The target is bacterial S-adenosylmethionine tRNA ribosyltransferase.

Target sequence: MSEKRLREAILRLACERAPGKTICPSDAARAVGGDDWRDLMEAARDIARDLARAGDVEIMQRGEVIDPEAQWRGPIRIRARPR

Starting minibinder sequence: PNYDEMSFKELKKELGPKYMEDFDAQLDSMKDMAEFRGLSEKEFKRAFVKRFLDMLEIASKYQ

This is the structural model for those sequences.
């Protein structure tokens, strides 16, 4: 499975949303893996963290931007960072 | 997930205040997806409940 495909899917899906709107990591996992999306979820969350570290996206939880270095519990959302 | 045992309305009532933001965000994003266009309101709500419960299950396993 290609890390590149997940990264590209996250960026494309997040950037296609209107400003301020979010995607779920499973949206990218489903786009790449179809019915096998659950197998890609750990990678999708890890890649979202990497993209947030690079400044390309923001990780959201409960309506707030959270630190990409923190230990997350529960669902997260991803938002394209304005540039 | 028990889609026949939990309706959209019941799911909404079971969520705490903080999960309502996730609920609203996923609802908004699913409305934009071509995959779900053309579904009846009932069918859309069933698909939503399935996806939301699946997401909660997965998220609980990784944190």
């Amino acid at each position: 499975m290609s890390e590149k495909r997940l990264r590209e899917a996250i960026l494309r899906l997040a950037c296609e949303r209107a400003p301020g709107k979010t995607i779920c990591p499973s949206d990218a996992a489903r786009a790449v893996g179809g019915d096998d999306w659950r197998d890609l979820m750990e990678a999708a969350r890890d890649i979202a963290r990497d993209l947030a570290r690079a400044g390309d996206v923001e990780i959201m939880q409960r309506g707030e931007v959270i630190d990409p270095e923190a230990q997350w519990r529960g669902p997260i959302r991803i938002r394209a960072r304005p540039r | 997930p028990n889609y026949d045992e939990m309706s959209f309305k019941e799911l909404k009532k079971e969520l705490g205040p903080k999960y309502m933001e996730d609920f609203d965000a996923q609802l908004d994003s699913m409305k934009d997806m071509a995959e779900f266009r053309g579904l009846s309101e009932k069918e859309f709500k069933r698909a939503f409940v399935k996806r939301f419960l699946d997401m909660l299950e997965i998220a609980s396993k990784y944190q």

Every structure and outcome here is a computed prediction, untested by experiment.

## Variant 1: E21G + K50Q

Binder E21, in helix 2, lies against target R62 and hydrogen bonds to the backbone of target G63. Binder K50, in helix 3, sits near the like charge of target R38. Replacing both gives a large predicted loss, and the starting design stays. The variant cannot be placed reliably on the target. Glycine may remove a useful contact and loosen the helix, outweighing any relief of repulsion, but neither replacement is tested alone.

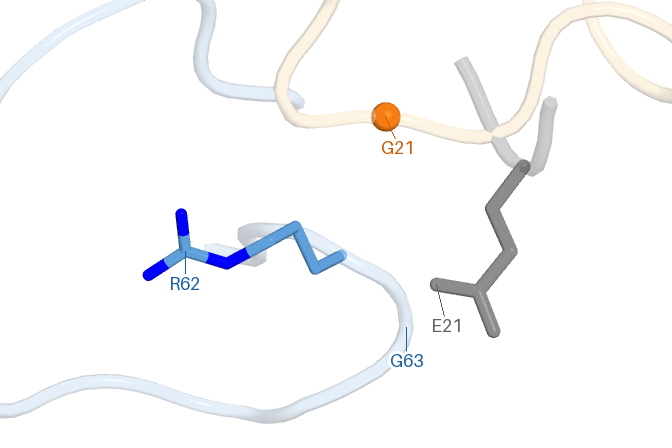
E21G near target R62 and G63, overlaid on the earlier pose, with the old side chain gray, the new residue orange and target residues blue. The close-ups each come from a single predicted structure, whose polar contacts are dashed; some don't hold up in repeat predictions, and the text doesn't count them.

## Variant 2: L56A

Binder L56, in helix 3, rests against target P75. Shortening it to alanine is predicted to diminish binding sharply, and the replacement is dropped. No dependable binding arrangement emerges. Leucine probably gives the proline ring a nonpolar cover that a methyl group is too small to supply.

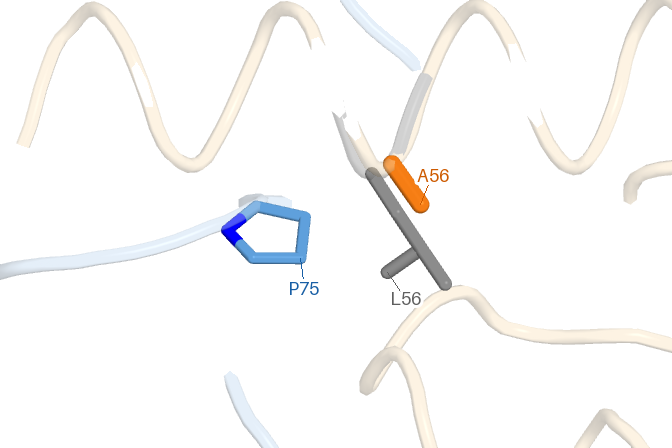
L56A beside target P75.

## Variant 3: D54Y

In helix 3, binder D54 touches target W37 and forms a salt bridge with target R38. Tyrosine brings a large predicted loss, so the starting design again stays. The new contacts are uncertain. A likely cause is the exchange of a small acid, well suited to arginine, for a bulky neutral ring.

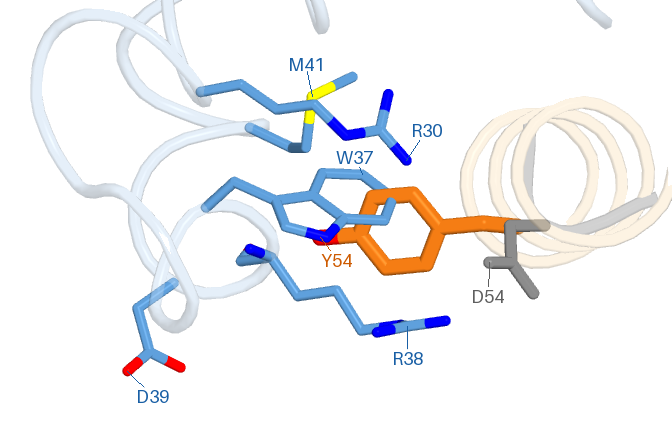
D54Y overlaid on the earlier pose, among target R30, W37, R38 and M41.

## Variant 4: Q26H

Binder Q26, in helix 2, only grazes target R77. Histidine is predicted to boost binding, and this variant becomes the best design so far. H26 lies against target C24 and hydrogen bonds to R77. Its ring seems to suit this spot by combining a flat contact surface with a nitrogen that can accept a hydrogen bond.

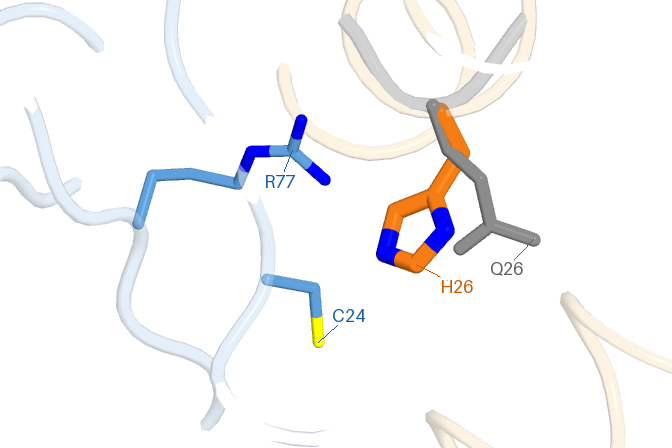
Q26H with target C24 and R77.

## Variant 5: I58H

Binder I58, in helix 3, nestles against target W37 and M41. Histidine here is a predicted loss against the best design so far and is not kept. H58 touches the same residues, so the contacts alone do not explain the result. A polar ring may simply match this greasy patch less well than isoleucine.

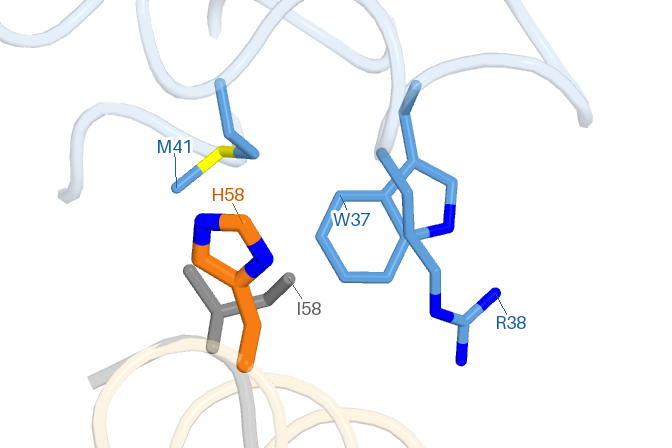
I58H with target W37, R38 and M41.

## Variant 6: E21A + S29A

Both positions are in binder helix 2, where E21 leans on target R62 and S29 lightly brushes target R17, T22 and R77. The pair is predicted to diminish binding greatly and is discarded. The binder's placement becomes unreliable. Since alanine favors helices, lost side-chain interactions seem a likelier cause than a weakened helix, though either position could be responsible.

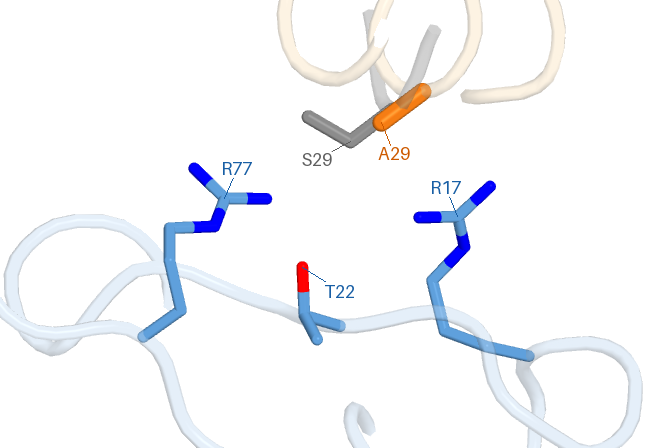
S29A overlaid on the earlier pose, near target R17, T22 and R77.

## Variant 7: D32L

Binder D32, in helix 2, forms a salt bridge with target R17. A large predicted loss follows its replacement by leucine, so aspartate stays. There is no trustworthy complex to inspect. Leucine cannot pair with the arginine's charge, which suggests that this bridge helps anchor the end of the helix.

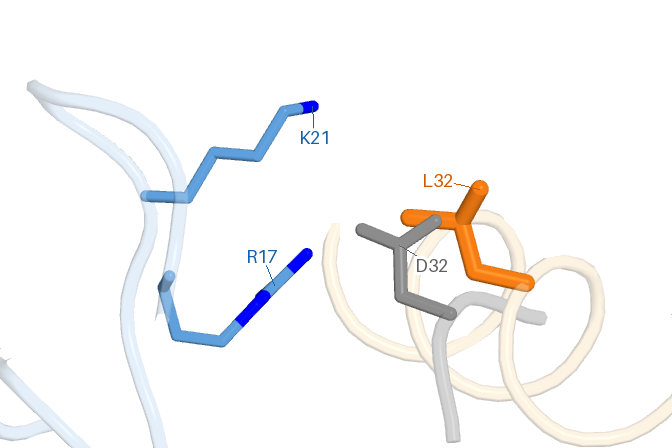
D32L overlaid on the earlier pose, near target R17 and K21.

## Variant 8: A25L + H26Y

In helix 2, binder A25 sits against target R77, while binder H26 touches target C24 and hydrogen bonds to R77. Enlarging both is predicted to diminish binding, and neither replacement is kept. L25 only skims target G63 and R77. Y26 still reaches C24 but lacks the hydrogen bond. The larger side chains together appear to fit less closely around the arginine.

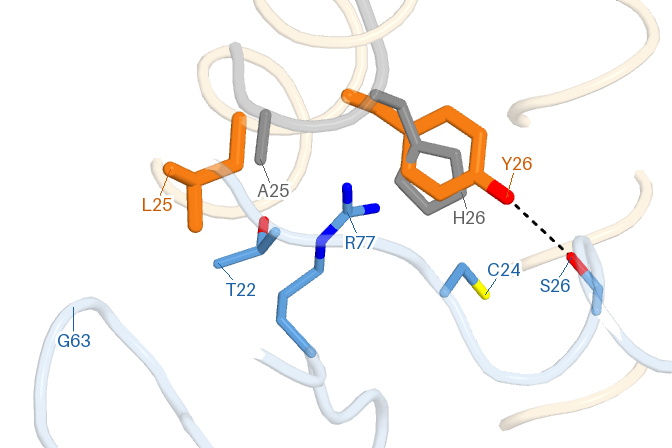
A25L + H26Y with target T22, C24, S26, G63 and R77.

## Variant 9: Y19W + S29W

Binder Y19, in the loop before helix 2, contacts target P75, and binder S29 has only glancing contact with target R17, T22 and R77. The tryptophans produce a predicted loss and are set aside. W19 spreads across target Q61, R62, G74 and P75, while W29 meets target R17 and D27 and hydrogen bonds to the latter. These broader contacts do not account for the loss, though accommodating such large rings may have a cost.

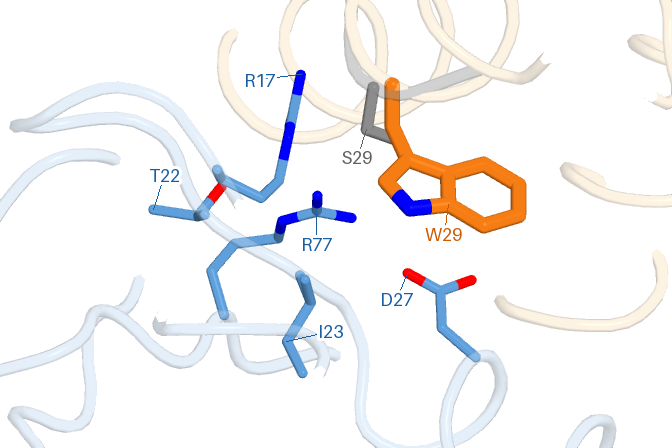
S29W with target R17, T22, I23, D27 and R77.

## Variant 10: K18E + A59G

Binder loop residue K18 just reaches target R62, and binder A59, in helix 3, rests on target G74 and P75. The result is a large predicted gain, and both replacements join Q26H in the best design so far.

E18 still only grazes R62, but G59 makes a backbone-to-backbone hydrogen bond with G74. Binder Y19 gains contact with target Q61, R62 and G74, while binder D22 and M55 lose contact with P75. Removing the methyl group may let the backbones approach, and reversing the charge may ease repulsion from R62. Their contributions cannot be separated.

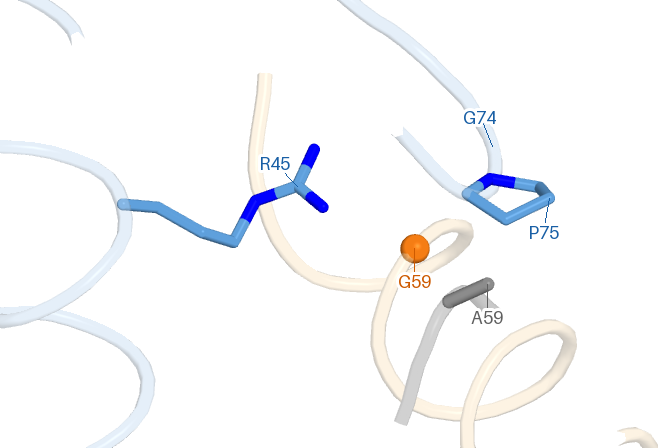
A59G with target R45, G74 and P75.

## Variant 11: A25D + M55E

Binder A25 touches target R77 and has a backbone hydrogen bond with it. Binder M55, in helix 3, contacts target C24, S26, W37 and M41. With acids at both positions, predicted binding is essentially unchanged, and the best design so far stands.

D25 stays against R77 without the hydrogen bond, and E55 touches C24 and hydrogen bonds to S26. Elsewhere, binder H26 settles against R77, binder D54 forms a salt bridge with target R30, and binder Y62 gains a backbone hydrogen bond with target R45. The new interactions may roughly offset those lost.

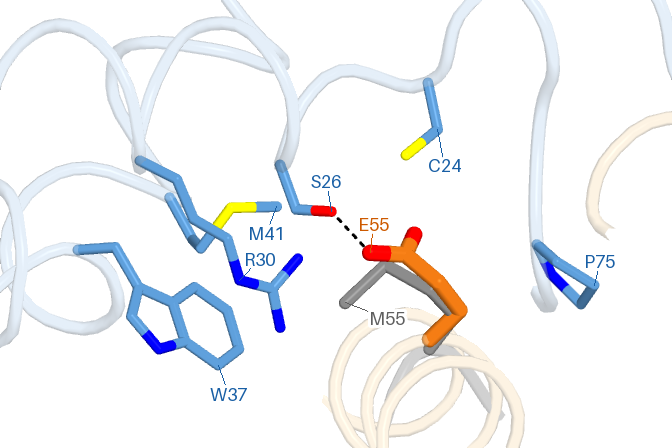
M55E among target C24, S26, R30, W37, M41 and P75.

## Variant 12: K9E + M55A + Q63R

Binder K9, in helix 1, has no persistent target contact. Binder M55 lies against target C24, S26, W37 and M41, and the binder's terminal Q63 touches target R73. Together the replacements are predicted to boost binding, and all are carried into the best design so far.

E9 likewise makes no lasting contact, and A55 only brushes target P75. Binder R63 meets target Q71 and has a backbone hydrogen bond with target R49. Salt bridges appear from binder R51 to target D27 and from binder D54 to target R30, while that from binder D32 to target K21 disappears. A smaller residue at 55 might let helix 3 settle differently, but no single replacement can take the credit.

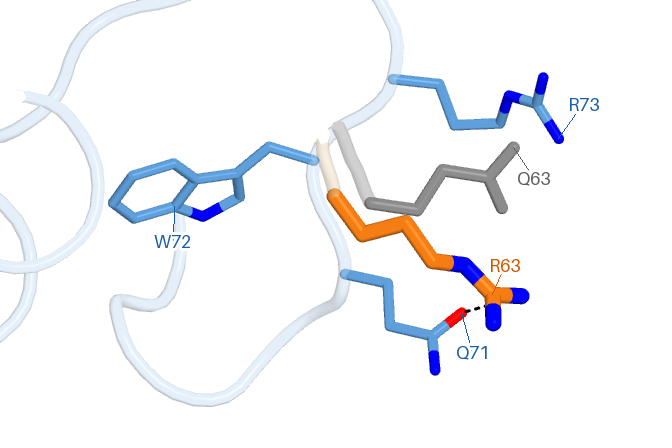
Q63R with target Q71, W72 and R73.

## Variant 13: E18N + Y19F + M33L

All three positions are in binder loops. E18 has a backbone hydrogen bond with target R62, and M33 grazes target D27. Y19 lies across target Q61, R62, G74 and P75 and hydrogen bonds to the backbone of target R73. The predicted loss is large, and the set is dropped. No reliable placement is found. Phenylalanine lacks tyrosine's hydroxyl, so losing the bond to R73 is plausible, although the other replacements may contribute.

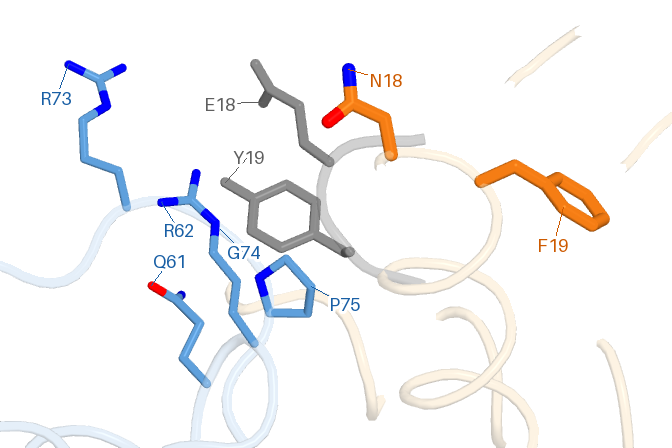
E18N + Y19F overlaid on the earlier pose, with target Q61, R62, R73, G74 and P75.

## Variant 14: E21T + H26N + S29D

Along binder helix 2, E21 touches target R62 and G63, H26 touches target C24 and R77, and both H26 and S29 hydrogen bond to R77. This combination is predicted to diminish binding strongly and is not adopted.

T21 retains only R62, and N26 keeps the hydrogen bond but loses the ring's close contacts. D29 forms salt bridges with target R17 and R77, yet sits near the like charge of target D27. Binder A25 also loses its backbone hydrogen bond with R77. The added bridges apparently cannot make up for a looser fit and nearby repulsion.

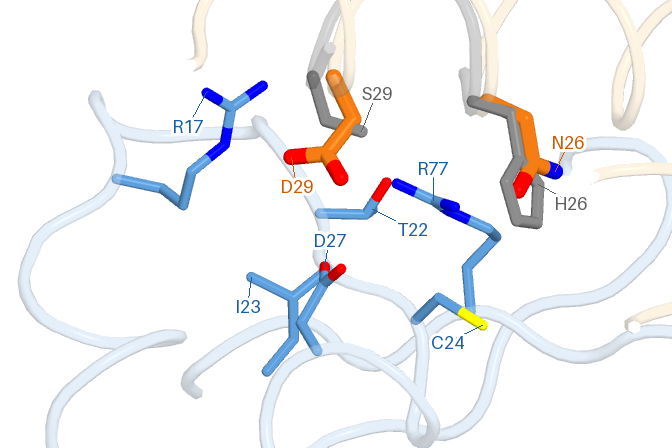
H26N + S29D with target R17, C24, D27 and R77.

## Variant 15: E21L + A25I + D28Y

In binder helix 2, E21 contacts target R62 and G63, A25 touches target R77 and shares a backbone hydrogen bond with it, and D28 forms salt bridges with target R17 and K21. The variant shows a large predicted loss and is discarded. Its position on the target is unresolved. Removing acids and adding hydrophobic bulk probably suits this positively charged surface poorly.

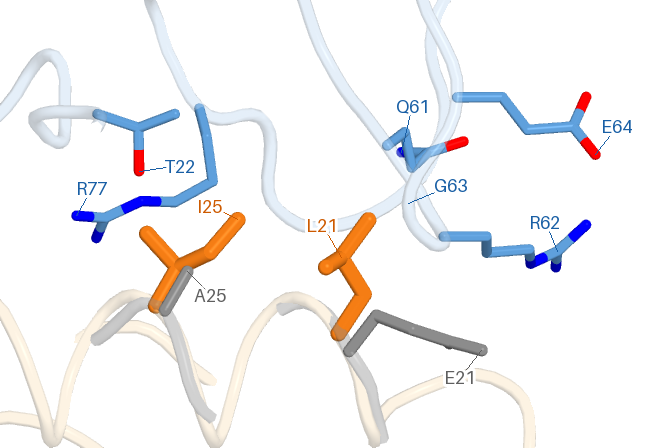
E21L + A25I overlaid on the earlier pose, near target R62, G63 and R77.

## Variant 16: Y19D + H26Y + D54Q

Binder Y19 covers target Q61, R62, G74 and P75 and bonds to the target R73 backbone. Binder H26 engages target C24 and R77, while binder D54 touches target W37 and forms salt bridges with target R30 and R38. Replacing all three is predicted to diminish binding greatly, leaving the best design so far in place. The modelled complex is too uncertain to read. Losing the ring at 19, histidine's hydrogen bond and the charge at 54 could each matter.

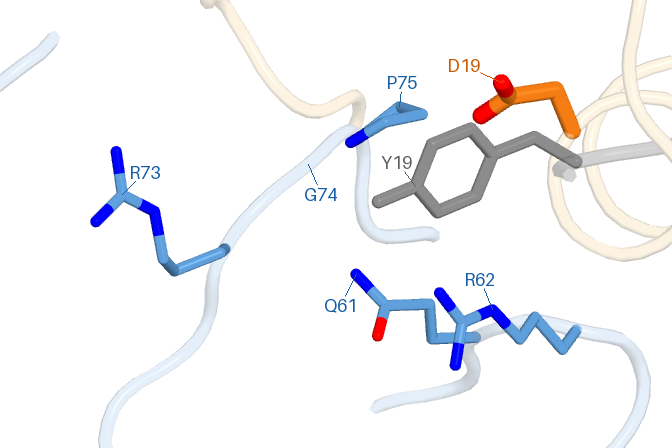
Y19D overlaid on the earlier pose, with target Q61, R62, R73, G74 and P75.

## Final design

The best design overall is variant 12, a large predicted gain over the start. It carries K9E + K18E + Q26H + M55A + A59G + Q63R.

Final sequence: PNYDEMSFEELKKELGPEYMEDFDAHLDSMKDMAEFRGLSEKEFKRAFVKRFLDALEIGSKYR

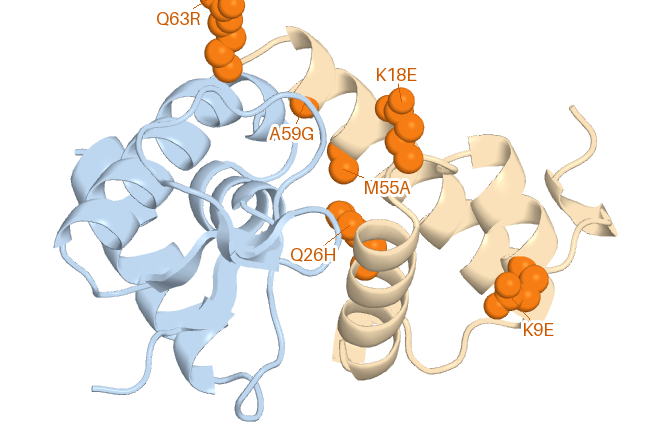
The whole final complex, with the target pale blue, the binder pale orange and side chains that differ from the start as orange spheres.

## What the predictions favor

The predictions favor a binder that meets this arginine-rich surface with well-placed acids: D32 and D28 toward target R17, D28 also toward target K21, and D54 toward target R30 and R38. Single replacements support D32 and D54. Binder E21, against target R62, also looks worth keeping, since every variant that changes it is a large predicted loss, though always alongside other replacements.

Among these charges, the favored binder has aliphatic side chains at 56, against target P75, and at 58, against target W37 and M41. Histidine at 26 offers both a ring for target C24 and a hydrogen bond for target R77. Combined replacements give less direct support for tyrosine at 19 and glycine at 59 beside the target's R73 to P75 loop, and for glutamate at 18. Binder position 55 appears tolerant, accepting alanine or glutamate in the combinations tried.

The predictions argue against trading the anchoring acids for hydrophobic residues, shortening L56 to alanine, putting a polar ring at 58, or crowding binder positions 25, 26 and 29 with large side chains. Extra contacts or salt bridges do not by themselves ensure a predicted gain.